Q: The target is a lipocalin-like domain-containing protein from Gammaproteobacteria, possibly a single domain of it: MSEKIDDFRFVHVSNTYSQNAEGQLVSQVNMKSETDMAVYGEVWSTLTFLQNYETPDAESGEVSFAGEAFHSDGTKTIGFQKGTWKKAGNHVWELEMVGKDSREGDLKTVSRISLETLIWEGSVFRL

The starting nanobody, numbered sequentially, is: EVQLQESGGGLVQAGGSLRLSCAASGSLSGVLYAGWYRQAPGKQREVVAVIFLGDSTEYVDSVKGRFTISRDNAKNTVYLQMNSLKPEDTAVYYCNVGGVGYGLSDEWGKGTLVTVSS

A: Every structure and binding effect here is computed, and none is measured.

Q: What does leucine in place of the binder's Tyr33 do?

A: It is predicted to be very harmful. Tyr33, in CDR1, hydrogen-bonds to the target's Lys4 and rests against Lys4, Ser123 and Phe125. Leucine has neither the ring nor the hydroxyl, and the nanobody can no longer be placed reliably on the target.

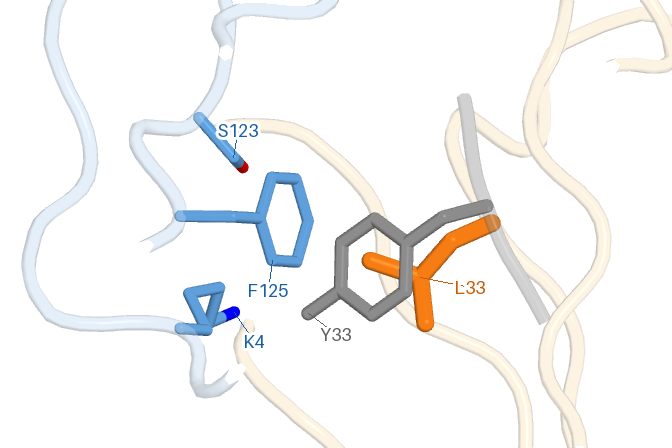
Leucine in place of Tyr33 near the target's Lys4, Ser123 and Phe125, with the old side chain gray, the new one orange and target residues blue. Each close-up shows one of several predicted models, with close polar atoms joined by dashes; the text counts only contacts that most of the models share.

Q: How about phenylalanine in place of Tyr33, with isoleucine in place of Val100?

A: That design comes out far behind the start in the prediction, with no dependable binding arrangement. Phenylalanine keeps the ring but cannot hydrogen-bond to Lys4, and isoleucine enlarges a CDR3 side chain that lay against the target's Glu121. The hydroxyl may matter, but either replacement could be responsible.

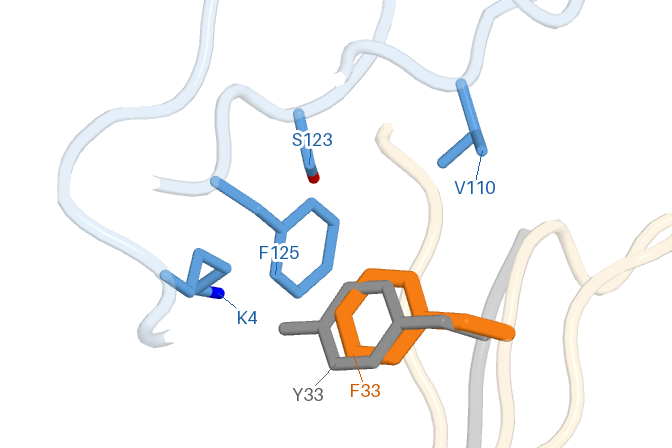
Phenylalanine in place of Tyr33, with the target's Lys4, Val110, Ser123 and Phe125.

Q: And isoleucine in place of Leu53, aspartate in place of Glu58 and glycine in place of Tyr102?

A: The prediction puts this well ahead, making it the best design so far. In CDR2, Ile53 keeps leucine's contacts with the target's Glu94 and Val110. Glu58 lay against the target's Ser2 and Leu127, whereas the shorter Asp58 meets Met1 and Ser2 and hydrogen-bonds to Ser2, including its backbone. The binder's Val50 also reaches Met1. In CDR3, Gly102 gives up most of tyrosine's contact with the target's Arg112. A firmer hold on the target's N-terminus is a plausible cause, though no replacement can be credited alone. All three carry forward.

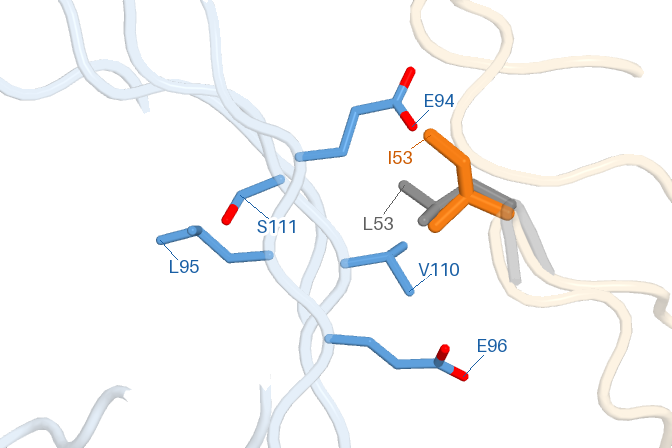
Isoleucine in place of Leu53, with the target's Glu94, Leu95, Glu96, Val110 and Ser111.

Q: What comes of alanine in place of Ser29?

A: It is predicted to be harmless, about level with the best design so far. Neither side chain makes lasting contact with the target from this CDR1 position, so the hydroxyl seems dispensable. Serine stays for now.

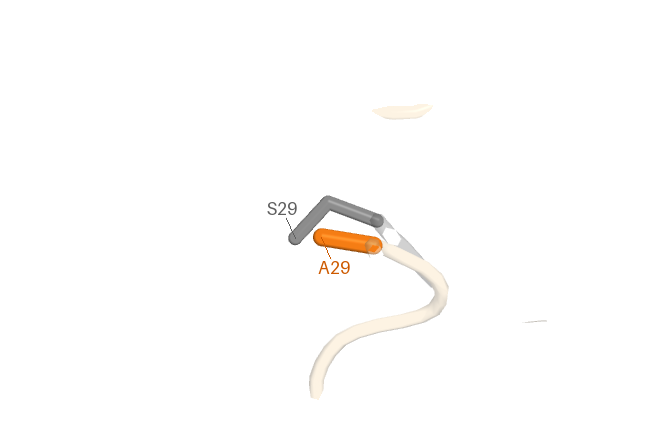
Alanine in place of Ser29, with no target residue near enough to draw.

Q: What about glutamate in place of Asp106?

A: The prediction is essentially unchanged. Either acid forms a salt bridge from CDR3 to the target's Lys4, so that pairing appears to tolerate the extra length. New contacts from the binder's Val60, Gly103 and Leu104 bring no net gain, and aspartate is kept.

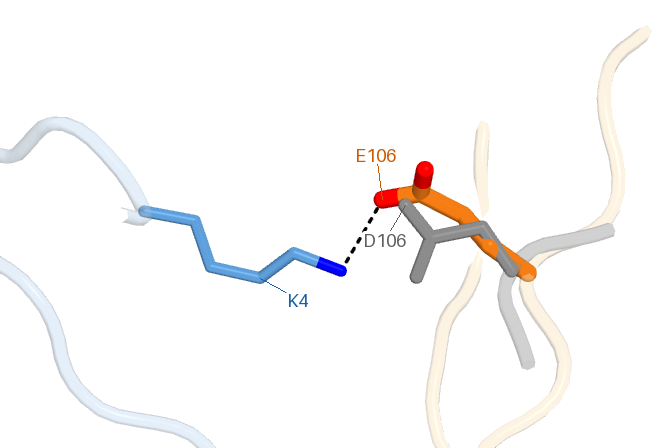
Glutamate in place of Asp106, with the target's Lys4.

Q: Suppose a design has glycine in place of Leu32, aspartate in place of Gly103 and threonine in place of Asp106?

A: It falls far behind the best design so far in the prediction. Leu32, in CDR1, lies across the target's Val110, Ser111 and Gly122, while glycine only grazes Val110. Thr106 loses the salt bridge to Lys4, which the new Asp103 takes over. The binder's Val100 gains contact with Ser111 and Arg112, but its Tyr33 leaves Ser123. Since Lys4 still has a partner, the missing leucine is a reasonable suspect.

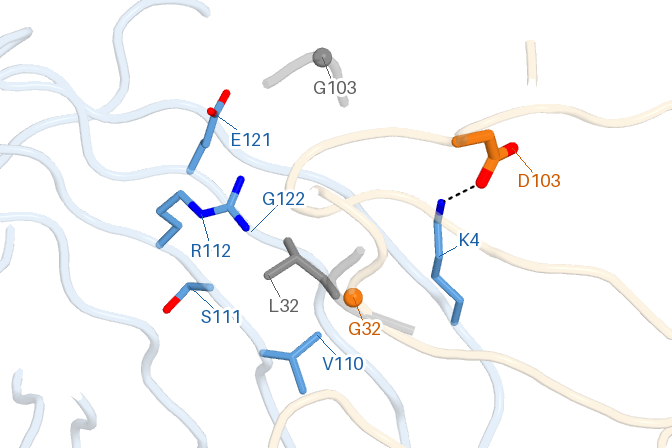
Glycine in place of Leu32 and aspartate in place of Gly103, with target residues including Lys4, Val110, Ser111 and Gly122.

Q: What does glycine in place of Leu32 do alone?

A: By itself it is predicted to be very harmful, and no trustworthy complex emerges. Leucine probably anchors CDR1 by burying its nonpolar side chain against the target's strands, and glycine leaves that space empty. This could be enough to explain the previous result.

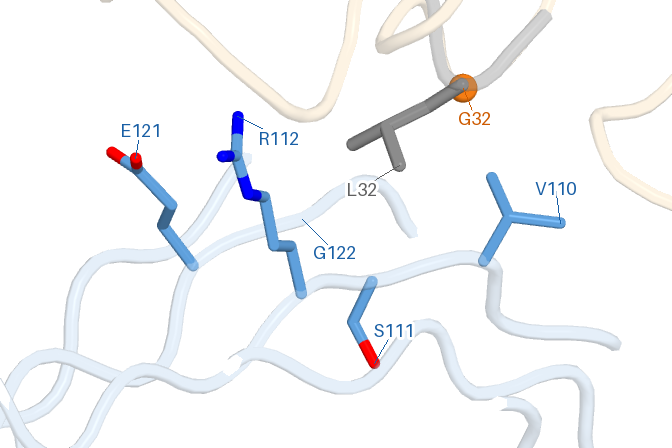
Glycine in place of Leu32, with the target's Val110, Ser111, Arg112, Glu121 and Gly122.

Q: How do asparagine in place of Ile53, glutamate in place of Gly102 and tyrosine in place of Leu104 fare?

A: Together they come out behind in the prediction. Asn53 still touches the target's Glu94 and gains a backbone hydrogen bond to Lys86, but loses Val110. Glu102 finds no stable partner. Where Leu104 only brushed the target's Asp7, tyrosine lies against Asp7, Glu121 and Gly122 and hydrogen-bonds to Ser123. Losing the nonpolar contact with Val110 may outweigh those gains, although the three effects cannot be separated.

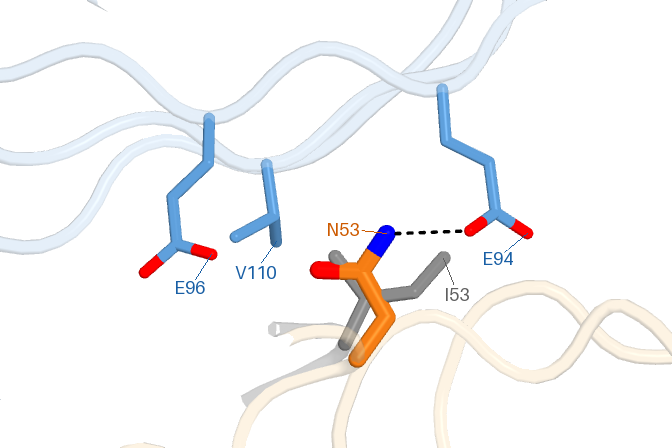
Asparagine in place of Ile53, with the target's Glu94, Glu96 and Val110.

Q: And threonine in place of Gly99?

A: Harm is predicted, although neither residue holds onto the target from this CDR3 position. The backbone hydrogen bond from the binder's Gly30 to the target's Arg112 disappears. Perhaps the loops need glycine's small size or flexibility here to sit properly.

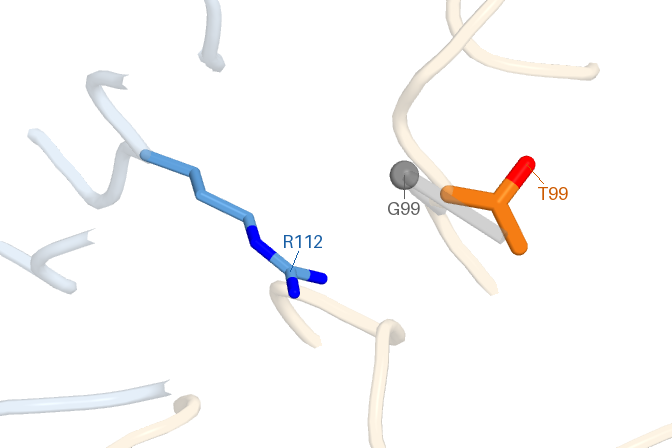
Threonine in place of Gly99, with the target's Arg112.

Q: What happens with glutamate in place of Tyr59 and tyrosine in place of Gly99?

A: The pair is predicted to be very harmful. Position 59, in CDR2, only skims the target's Met1 either way, and Tyr99 finds no partner. The binder's Val60 and Val100 even gain contacts, so the contacts do not explain the drop. It fits a need for glycine at 99, but Glu59 may contribute.

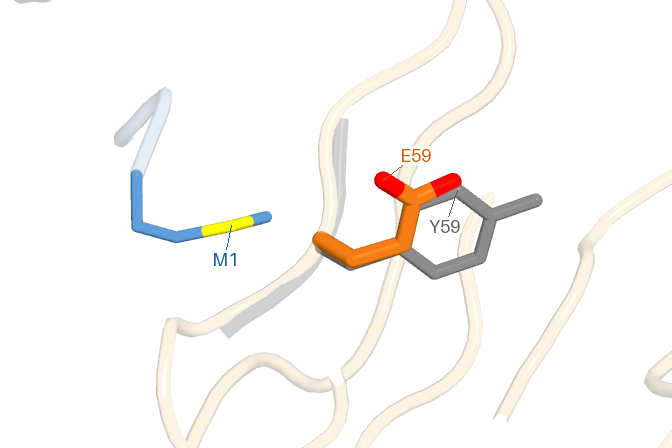
Glutamate in place of Tyr59, with the target's Met1.

Q: What about valine in place of Leu32, serine in place of Asp58 and histidine in place of Leu104?

A: This design ends up far behind in the prediction, and where it would sit is uncertain. Valine has less reach than leucine toward the target's Val110, Ser111 and Gly122, and serine may not reproduce aspartate's hydrogen bonds to Ser2. Histidine alters a position that had little contact. The blame cannot be assigned to any one of them.

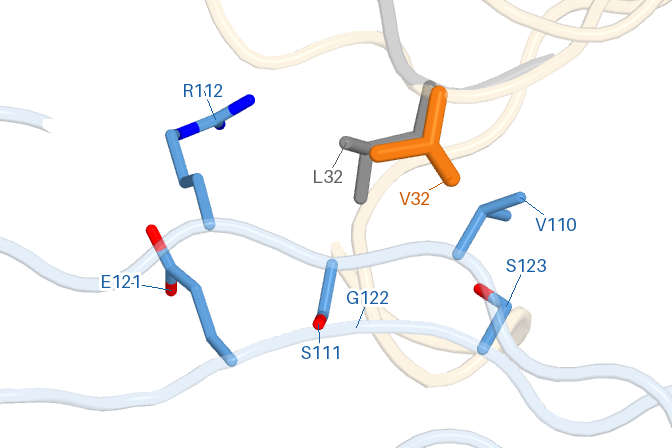
Valine in place of Leu32, overlaid on the earlier design's pose, with target residues including Val110, Ser111 and Gly122.

Q: And alanine in place of Ser29 with leucine in place of Gly54?

A: This comes out ahead in the prediction and becomes the best design so far, with both replacements kept. Gly54, in CDR2, offered only a backbone hydrogen bond to the target's Glu96. Leucine retains it and nestles against Lys86, Glu94, Leu95 and Glu96, while the binder's Asp55 adds its own backbone bond to Glu96. Even charged side chains have nonpolar stems that a leucine can cover. Ala29 still stays clear of the target and was neutral alone, so Leu54 is the likely source of the gain.

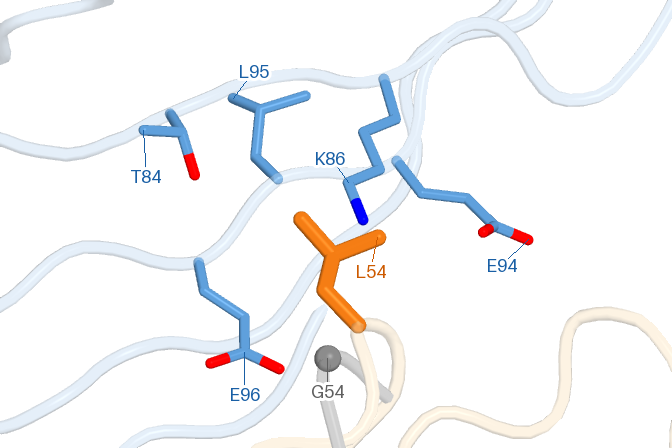
Leucine in place of Gly54, with the target's Thr84, Lys86, Glu94, Leu95 and Glu96.

Q: What does lysine in place of Leu54 do?

A: It is predicted to do great harm. Lysine hydrogen-bonds to the target's Thr84 and still touches Glu96, but forms no salt bridge with the nearby glutamates and loses Lys86, Glu94 and Leu95. The backbone bonds from binder positions 54 and 55 to Glu96 go too, as does the contact of Leu32 with the target's Gly122. This patch seems to prefer nonpolar cover to a positive charge.

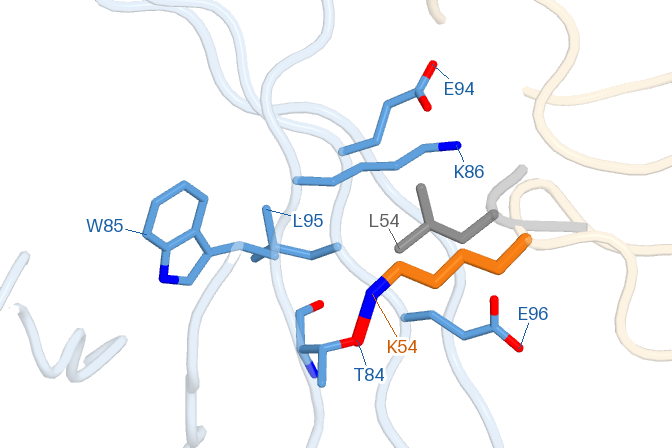
Lysine in place of Leu54, with target residues including Thr84, Lys86, Glu94 and Glu96.

Q: How does valine in place of Leu104 fare?

A: It is predicted to be helpful and gives a new best design so far. Leu104 had no consistent hold on the target in the design with Leu54, whereas valine settles against Asp7, Glu121 and Gly122. Its compact, branched shape may let CDR3 lie closer. Tyrosine reached these residues too, but other replacements obscured its effect.

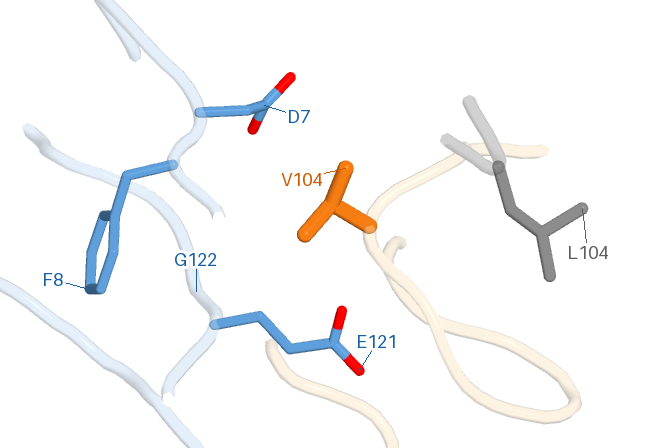
Valine in place of Leu104, with the old binder overlaid on the new pose, near the target's Asp7, Phe8, Glu121 and Gly122.

Q: What about tryptophan in place of Asp58 and tyrosine in place of Gly103?

A: The prediction leaves this design far behind. Trp58 touches the target's Met1 and Ser2 but loses aspartate's hydrogen bonds to Ser2. In the best design so far, the Gly103 backbone hydrogen-bonds to the target's Arg112 and Glu121, and tyrosine keeps neither bond. Contacts shift elsewhere too: the binder's Gly99 trades Arg112 for Lys4, Leu32 leaves Arg112 and Tyr33 leaves Ser123. Either bulky ring could be displacing the binder.

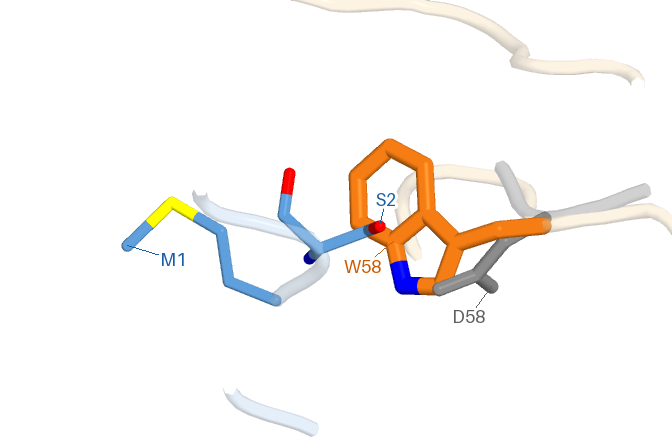
Tryptophan in place of Asp58, with the target's Met1 and Ser2.

Q: And aspartate in place of Gly103 alone?

A: It comes out behind in the prediction. Rather than pairing with the target's Arg112, aspartate loses the backbone bonds to Arg112 and Glu121. The binder's Leu32 also loses Arg112, and Val104 loses Gly122. As with tyrosine, a side chain here seems to prevent the close approach that glycine allows.

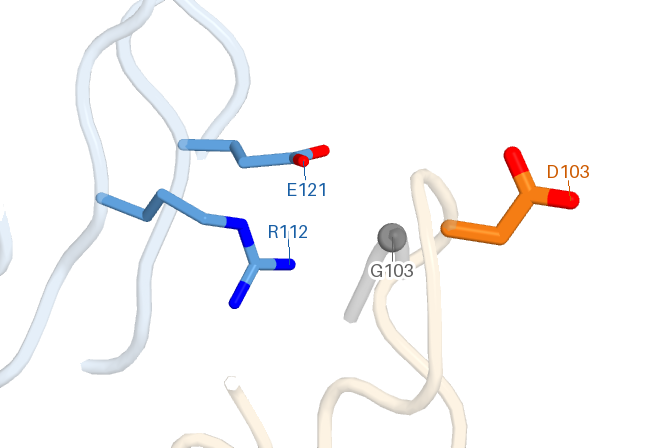
Aspartate in place of Gly103, with the target's Arg112 and Glu121.

Q: Which design is best overall?

A: The one that gained Val104 and also carries Ala29, Ile53, Leu54, Asp58 and Gly102. It comes out far ahead of the start in the prediction, with a confidently modelled interface. Its sequence is: EVQLQESGGGLVQAGGSLRLSCAASGSLAGVLYAGWYRQAPGKQREVVAVIFILDSTDYVDSVKGRFTISRDNAKNTVYLQMNSLKPEDTAVYYCNVGGVGGGVSDEWGKGTLVTVSS

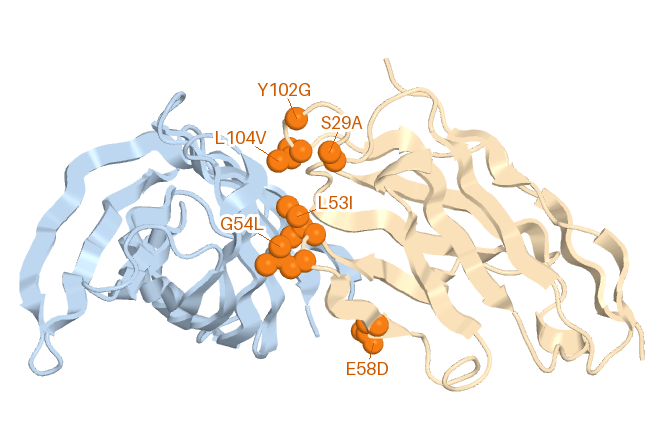
The whole final complex, with the target pale blue, the binder pale orange and side chains that differ from the start as orange spheres.

Q: What does this target want from a binder?

A: The predictions favor nonpolar cover over its strands, supported by hydrogen bonds. In CDR1, that means leucine at 32 against the target's Val110, Ser111 and Gly122, and tyrosine at 33 against Lys4, Ser123 and Phe125.

In CDR2, they favor leucine at 54 over the target's Lys86 and Glu94 to Glu96. The best design also has Phe52 and Ile53 on the target's Val110, Ser56 bonded to Glu96 and Lys108, and Asp58 bonded to Ser2, though none of these is tested alone.

In CDR3, they favor glycine at 99 and 103, whose backbones bond to the target's Arg112, and a compact valine at 104. Binder position 29 accepts serine or alanine, and 106 accepts either acid.

The predictions argue against stripping the side chain from Leu32, replacing Tyr33, putting lysine at 54 or adding side chains at 99 and 103.